How can a small helical protein hold a surface that is strongly charged in some places and oily in others? The site on this short C-terminal domain-containing protein from Saccharopolyspora sets helices bearing arginine and lysine beside loops that display leucine and phenylalanine. Structures and outcomes here all come from computational prediction, and none has been measured.

Target sequence: MGLGLELAGTNATWVFEHDRIEINYSSGLGHPRLLRKLKHRTIPYHAISRATAAGGDGHPQLSLHLRPGADPLTEIAAGQLSDDSEPNQIELEPNQQELAAYYADHINDHCDLNPDSDALAPRFLVEVDQSPRRLKGYDGEASFDGSAVEFQWHPDASRVKHRSPKRRHELTELVGVEWVKPGLTSGHFLLVPHGDRNEAPPADNIRALLFGFGFGTTANSLPFAAAVLAAIQQAQPKLTALGAGPVPRMLPGAPQRPEMSREEILATIRELGQLHADGILTQQEFEAKKRELLDRL

Starting binder, a 72-residue minibinder: MEEKFLKSIKRKRPYIEEKFEEVQEAYDEFMNSDDKEKGLKELIAKVEEYIDDLEDFIELLKLYLIYLERQQ

Here is the predicted structure of the unmutated complex.
Amino acid sequence: MGLGLELAGTNATWVFEHDRIEINYSSGLGHPRLLRKLKHRTIPYHAISRATAAGGDGHPQLSLHLRPGADPLTEIAAGQLSDDSEPNQIELEPNQQELAAYYADHINDHCDLNPDSDALAPRFLVEVDQSPRRLKGYDGEASFDGSAVEFQWHPDASRVKHRSPKRRHELTELVGVEWVKPGLTSGHFLLVPHGDRNEAPPADNIRALLFGFGFGTTANSLPFAAAVLAAIQQAQPKLTALGAGPVPRMLPGAPQRPEMSREEILATIRELGQLHADGILTQQEFEAKKRELLDRL
Amino acid sequence: MEEKFLKSIKRKRPYIEEKFEEVQEAYDEFMNSDDKEKGLKELIAKVEEYIDDLEDFIELLKLYLIYLERQQ
Repeated sequence: MGLGLELAGTNATWVFEHDRIEINYSSGLGHPRLLRKLKHRTIPYHAISRATAAGGDGHPQLSLHLRPGADPLTEIAAGQLSDDSEPNQIELEPNQQELAAYYADHINDHCDLNPDSDALAPRFLVEVDQSPRRLKGYDGEASFDGSAVEFQWHPDASRVKHRSPKRRHELTELVGVEWVKPGLTSGHFLLVPHGDRNEAPPADNIRALLFGFGFGTTANSLPFAAAVLAAIQQAQPKLTALGAGPVPRMLPGAPQRPEMSREEILATIRELGQLHADGILTQQEFEAKKRELLDRL
Repeated sequence: MEEKFLKSIKRKRPYIEEKFEEVQEAYDEFMNSDDKEKGLKELIAKVEEYIDDLEDFIELLKLYLIYLERQQ
């Protein structure tokens, strides 16, 4: 094990390495299906904008806020996930409130050293599983083979979909993916092509697969959409370097894990004060962590 | 609405039956394989896929139950 510390929560375990967080989701059938399906994720610190700790009514949480454009799963989800299915947070036991604050500080120390922590990522920095797979929708199926998405429509799909000869869409034809979360009768997966696109409703759109009625469930459709989105980016020619395009980092050494400076300790104490004022920390928790940090000066 | 639930239930049954057959095939291949480690890995993957299809079907039935309760 490198230099990892473990945070064992109720729905996952986070392992802190020197340059990344390894997230292992709990596999029990009582846990959300999306997280069980994901199994594991690796989040580099440089993909993180900030971490926050919340403790509300005795249910502490530690959340990662990723840089815009850093994670295909987060980008596809577009804020549509419920809190209990959020892959970028960990649920903690009531007696872990101080641990949540401690690990948030630890993560934010890495973020504070990254001048790009709130900037748009030039490419996805979080990897997702791109293995070939199929997605069963309400009006058909979609398959992803690594190079293209292909639809097979059910007999009751719209006439527009049945009459179209175009069922296979190469990733090089695409600029993105839209995912609208499945509801009782709603939701869809949509391929976004280069140039002008057909704006037909999803039911009549040859690039869209409908969800609903137990088809296209989040646990299956969201990872499918994220895999396709990640693959689309890899298939595109590099965009022009607009003043600072991504450059391979061939540095001789990784940054060392820094000890907190005096300024960082004081900033952390101020943030703890804000958490206390917001009702996230109790007076006792705030005073304990504040005393710990002041002793480091 | 009711017709769409019934149609969807009917569509999921063949998926479940097909996946069960795939598990049976993977089991047979595992039992007859010279490479037991590979065979076991493939069988586990097929069982996981079968569970996933069953969970989708349960989710559909739960949605249907919620719909029926709202008709009261």

The binder's first helix lies along target Phe213, Phe215 and Asp156. Its second presents acidic side chains to target Arg33, Arg36, Lys37 and Lys39. Each mutant is a set of replacements in the binder, compared with the baseline, the best design so far.

Would M1N/K4F/E59Q disrupt binding to the target? Yes, predicted binding is severely disrupted. Binder Met1 packs against target Thr185 and Phe213, whereas Asn1 finds no lasting partner. Phe4 touches target Phe213 just as Lys4 does, and neutral Gln59 gives up Glu59's salt bridge to target Arg33. Either loss could contribute, but this mutant cannot separate them.

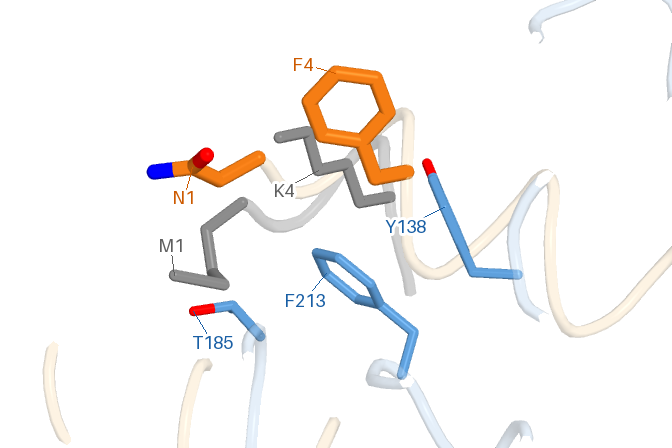
K4F and M1N near target Tyr138, Thr185 and Phe213, with old side chains gray, new ones orange and target residues blue. Here and below, any dashes link polar atoms that lie close in one sampled model; the description keeps to bonds found in a majority of the models.

Does K12E/E55Y/E59F weaken or strengthen the binder's grip? It weakens the predicted grip greatly. Binder Glu12 pairs with target Lys136 but lacks Lys12's hydrogen bond to the target Gly214 backbone. The rings at binder positions 55 and 59 still touch the target, yet the salt bridges from these positions to target Arg33 and Arg36 vanish. Packing seems a poor substitute for charge here.

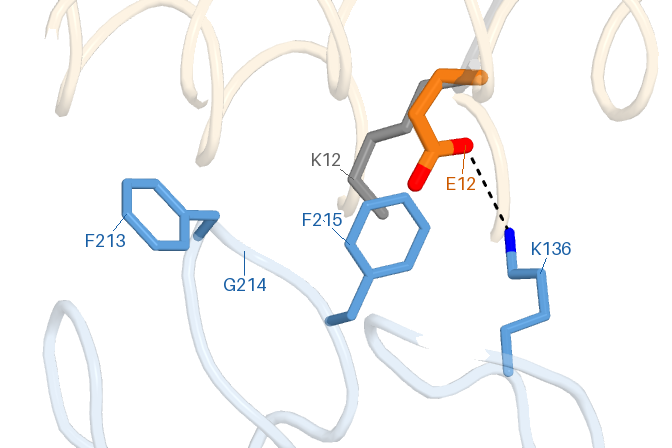
K12E beside target Lys136, Gly214 and Phe215.

Does L60A make this a better binder? No, it is predicted to be about the same, and the baseline keeps Leu60. That leucine rests on target Phe213, which alanine only grazes. Binder Ser8 now packs against Phe213 and hydrogen bonds to its backbone, perhaps making up the difference.

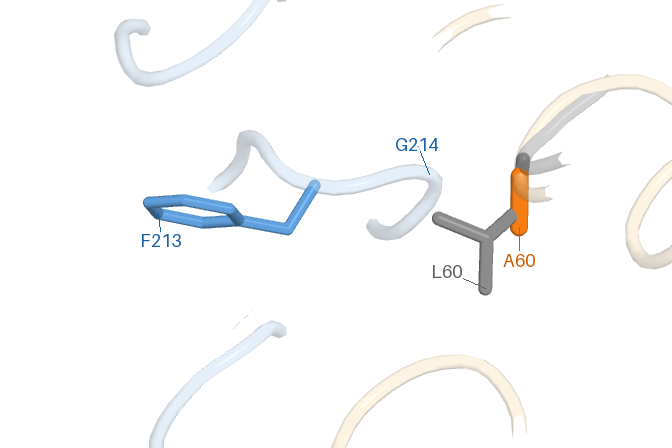
L60A beside target Phe213 and Gly214.

Would K12E/D53Y/E55M disrupt binding? Yes, heavily, in the prediction. Binder Tyr53 abandons Asp53's salt bridge to target Lys136, which Glu12 takes up while losing the hydrogen bond to target Gly214. Binder Met55 lies against target Arg33 and Arg36 without balancing their charge, and binder Tyr15 loses its hydrogen bond to target Glu141. The damage may well be shared.

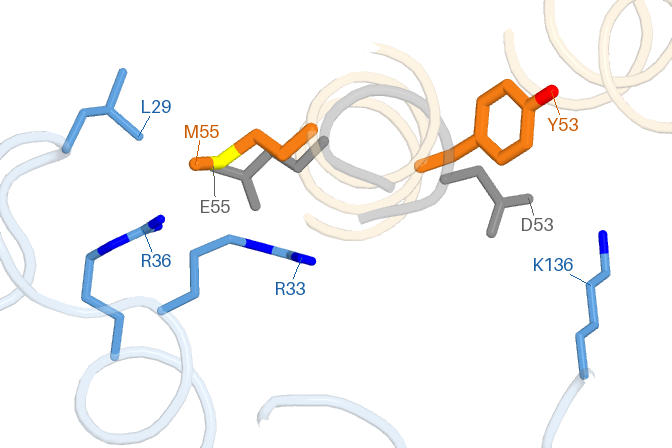
E55M and D53Y near target Arg33, Arg36 and Lys136.

Does Y15L loosen or tighten the hold on the target? It loosens the modelled hold. Binder Tyr15 lies across target Lys136 and Glu141 and hydrogen bonds to the glutamate. Leucine, shorter and without a hydroxyl, merely brushes Lys136. The position appears to need the tyrosine's reach, its polar tip, or both.

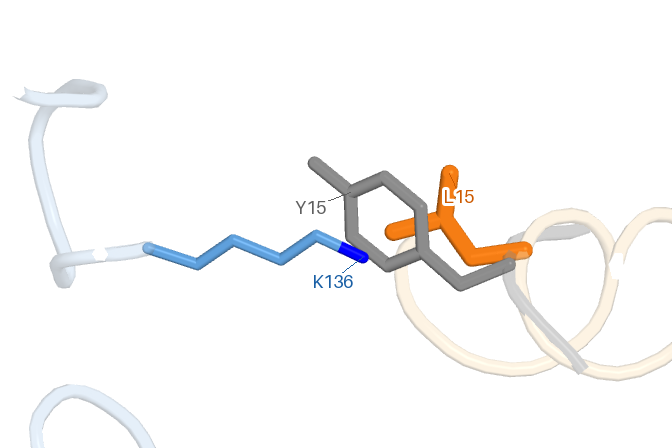
Y15L beside target Lys136, with the old binder laid onto the new pose.

Does K7H/R11E/E59K improve the binder? No, it is predicted to be far worse, and the complex can no longer be modelled reliably. In the baseline, binder Lys7 and Arg11 pair with target Asp156, and binder Glu59 with target Arg33. The replacements would put an acid near the aspartate and a base near the arginine, so repulsion is a plausible cause.

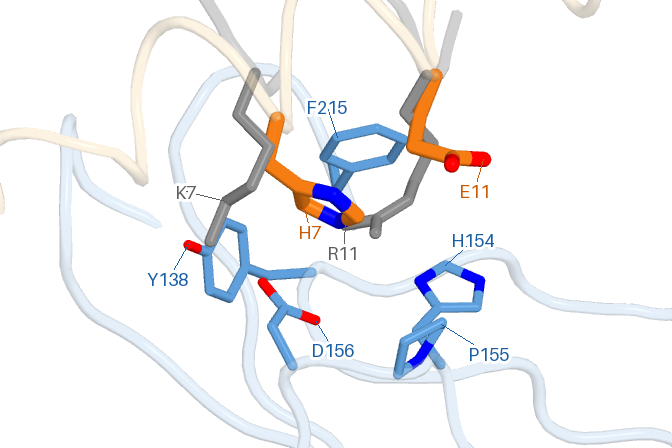
R11E and K7H near target Tyr138, His154, Asp156 and Phe215.

Would L63M disrupt binding? No, it enhances predicted binding, and this mutant becomes the baseline. Binder Met63 packs on target Leu184, as the leucine does. Elsewhere, binder Tyr15 gains contact with target Phe215 while binder Met1 leaves target Thr185. A flexible, unbranched chain may settle better on this oily patch, though the contacts do not clearly explain the gain.

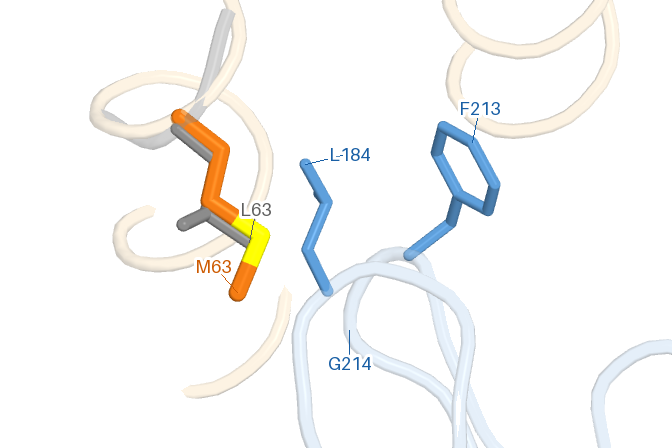
L63M near target Leu184, Phe213 and Gly214, with the old binder laid onto the new pose.

Does F5H weaken or strengthen the grip? It weakens the computed grip drastically, leaving no trustworthy binding arrangement. Binder Phe5 normally packs against target Leu184 and Phe213. Histidine is also a ring, but a smaller, polar one, and these hydrocarbon side chains offer its nitrogens no partner. Since the replacement stands alone, it is good evidence that this position favors a hydrophobic residue.

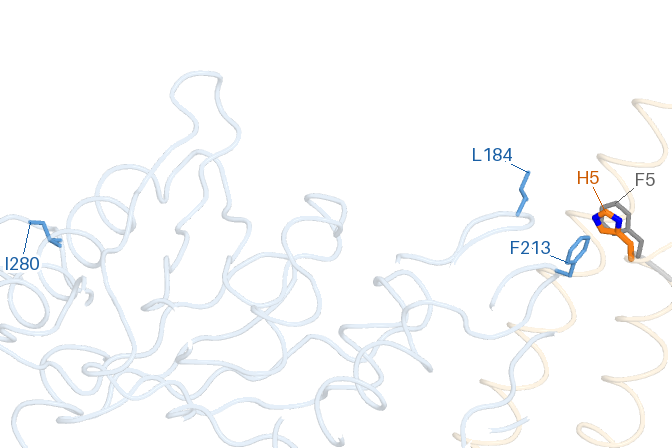
F5H near target Leu184, Phe213 and Ile280.

Does E59K make a better binder? No, the prediction is a worse one. In the current baseline, binder Glu59 only skims target Arg33, and Lys59 makes no persistent contact. Little direct contact is lost, so the likely cost is a positive charge facing a positive region.

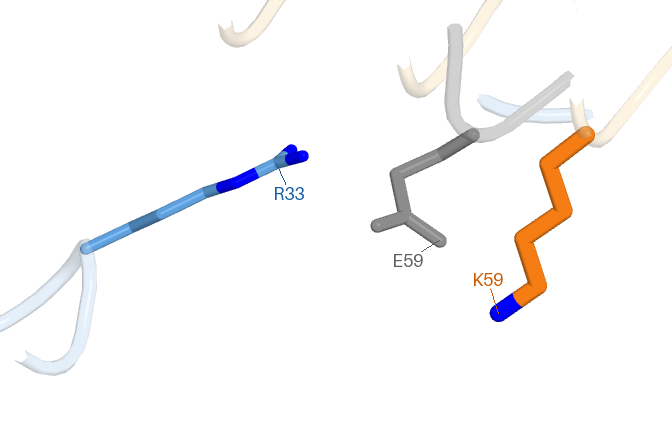
E59K near target Arg33.

Would D52E/D56N/R70N disrupt binding? Yes, predicted binding suffers badly, and the binder's placement becomes uncertain. In the baseline, binder Asp52 pairs with target Arg33 and Lys37, binder Asp56 pairs with Arg33 and hydrogen bonds to target Thr217, and both hydrogen bond to target Asn220. Lengthening one acid and neutralizing the other could upset this network. Binder Arg70 has no regular target contact to lose.

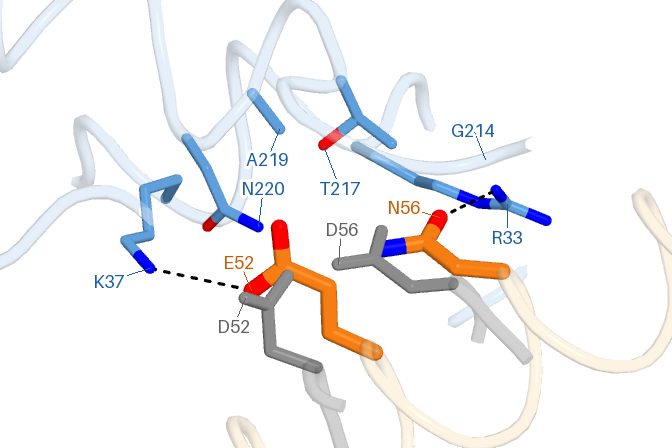
D56N and D52E near target Arg33, Lys37, Thr217 and Asn220.

Is the hold weaker or stronger with K12R/D53W/Q71E? It is predicted to be much weaker, with no dependable model of the complex. Tryptophan cannot reproduce binder Asp53's salt bridge to target Lys136. Arginine keeps binder Lys12's charge but may be too bulky beside target Gly214 and Phe215. Binder Gln71 does not engage the target, so suspicion falls mainly on the other two replacements.

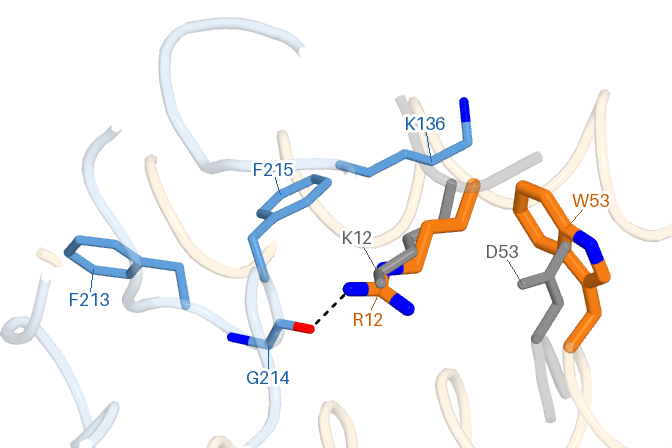
K12R and D53W near target Lys136, Gly214 and Phe215.

Does L60T improve the binder? No, it makes a worse one in the model. Binder Thr60 trades leucine's packing on target Phe213 for a hydrogen bond to its backbone, and binder Tyr15 loses packing on target Glu141 and Phe215. Alanine is tolerated here in the starting design, so threonine's polarity or branched shape is a likelier problem than its size.

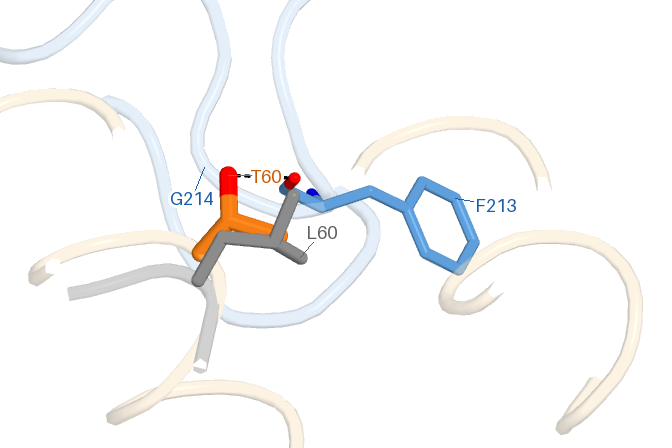
L60T beside target Phe213 and Gly214.

Would F5Y/E18Y/D52E disrupt binding? Yes, the predicted loss is large, and no convincing pose emerges. Binder Tyr5 would bring a hydroxyl toward target Leu184 and Phe213, Tyr18 cannot keep Glu18's salt bridge to target Arg134, and Glu52 lengthens the acid serving target Arg33 and Lys37. D52E has now appeared in two poor mutants, but never alone.

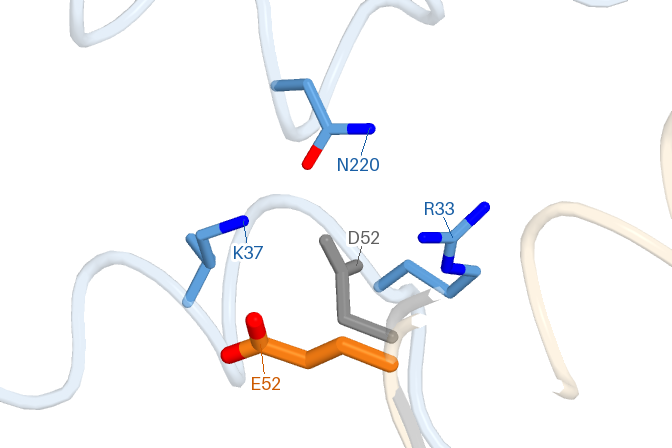
D52E near target Arg33, Lys37 and Asn220.

Does K4H/E55I/D56T weaken or strengthen the grip? It weakens the predicted grip sharply, and how the binder sits is left unresolved. Binder Glu55 and Asp56 both pair with target Arg33, and Glu55 also with target Arg36, so removing both charges probably matters. Histidine also alters the side chain that binder Lys4 lays against target Phe213.

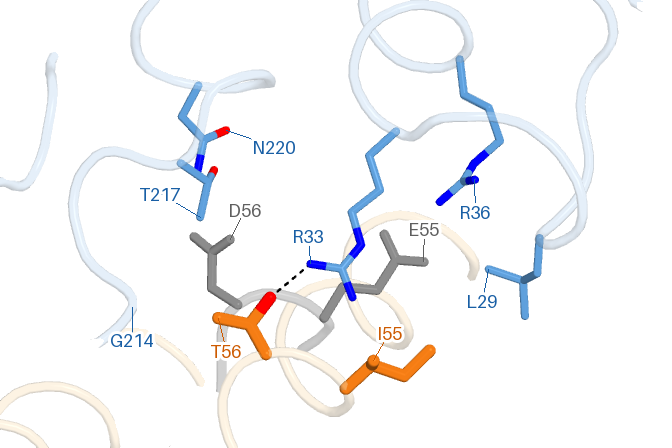
D56T and E55I near target Arg33, Arg36, Thr217 and Asn220.

Does K12L/F57L/K62Q make a better binder? Yes, it is predicted to, and it becomes the baseline. Binder Leu12 gives up the hydrogen bond to target Gly214 and packs against target Phe215 and Lys136. Binder Asp56 gains a salt bridge to Lys136 while releasing target Asn220. Removing a positive charge near Lys136 while keeping a hydrocarbon chain may help, and the Gly214 bond looks dispensable. Binder positions 57 and 62 make no sustained target contact, but they could act through the fold, so K12L cannot take sole credit.

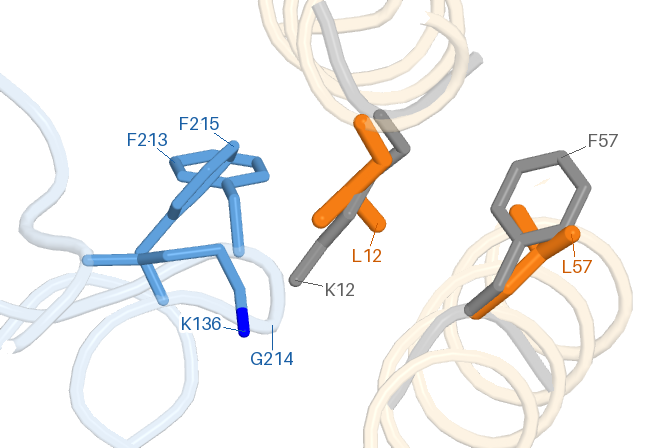
K12L and F57L, with target Lys136, Phe213, Gly214 and Phe215.

Would E37L/L54G/L60A disrupt binding? Yes, predicted binding declines. Binder Ala60 again hardly reaches target Phe213, and binder Ser8 again makes contact there. This time, binder Glu18 and Glu48 lose their salt bridges to target Arg134 and Lys39. Binder positions 37 and 54 do not engage the target, but glycine tends to destabilize helices, so L54G may be acting indirectly.

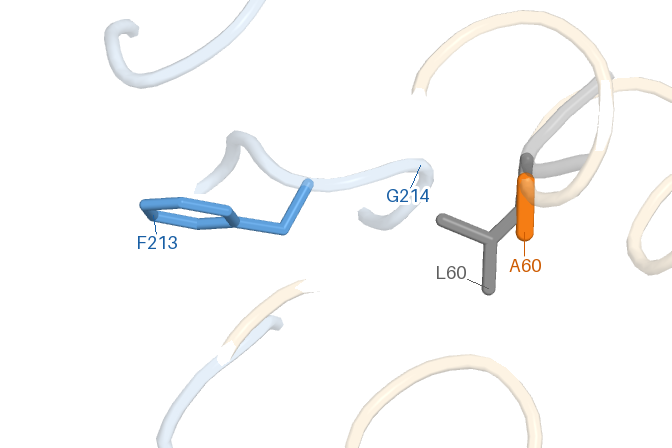
L60A beside target Phe213 and Gly214, with the old binder laid onto the new pose.

Does R13G/E37L/E42N weaken or strengthen the grip? Neither: the predicted grip is essentially unchanged, and the baseline stays. None of these binder positions holds the target before or after replacement. That E37L is tolerated here adds to the suspicion on L54G in the previous mutant.

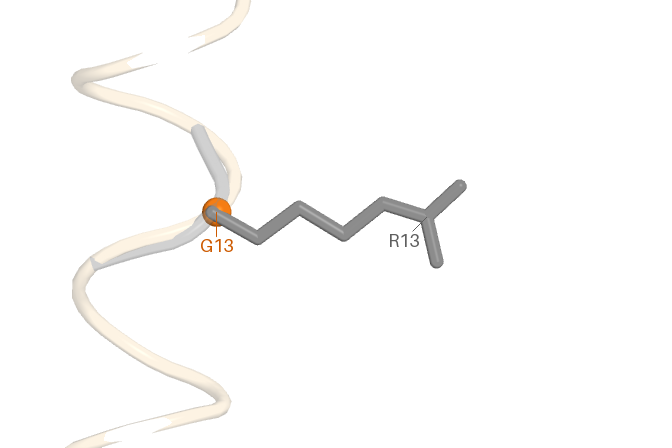
R13G, with the old binder laid onto the new pose and no target residue close enough to draw.

The best design overall carries K12L/F57L/K62Q/L63M. It has a confidently modelled interface and is predicted to bind far better than the starting binder.

Its sequence: MEEKFLKSIKRLRPYIEEKFEEVQEAYDEFMNSDDKEKGLKELIAKVEEYIDDLEDLIELLQMYLIYLERQQ

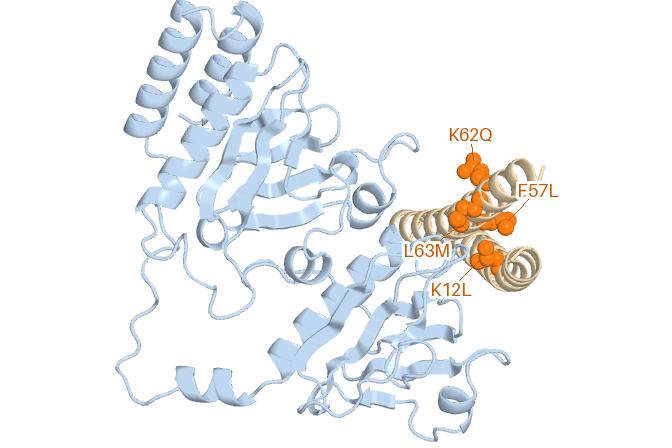
The whole final complex, with the target pale blue, the binder pale orange and side chains that differ from the start as orange spheres.

What, then, does this target want? The predictions favor hydrophobic cover for target Leu184, Phe213 and Phe215, supplied by binder Phe5, Met63, Leu60 and Leu12. Single replacements support phenylalanine over histidine at 5, methionine over leucine at 63 and a nonpolar residue at 60, where alanine can suffice. They also support binder Tyr15 across target Lys136 and Glu141.

Around that patch, the predictions favor matched charges, though mostly on the evidence of combined replacements. Binder acids at 52, 55, 56 and 59 face the target's basic cluster around Arg33, binder Asp53 and Asp56 meet target Lys136, and binder Lys7 and Arg11 meet target Asp156. They disfavor polar side chains at binder positions 5 and 60, a positive charge at 59, and trading the interface acids for neutral residues, even ones that still touch the target.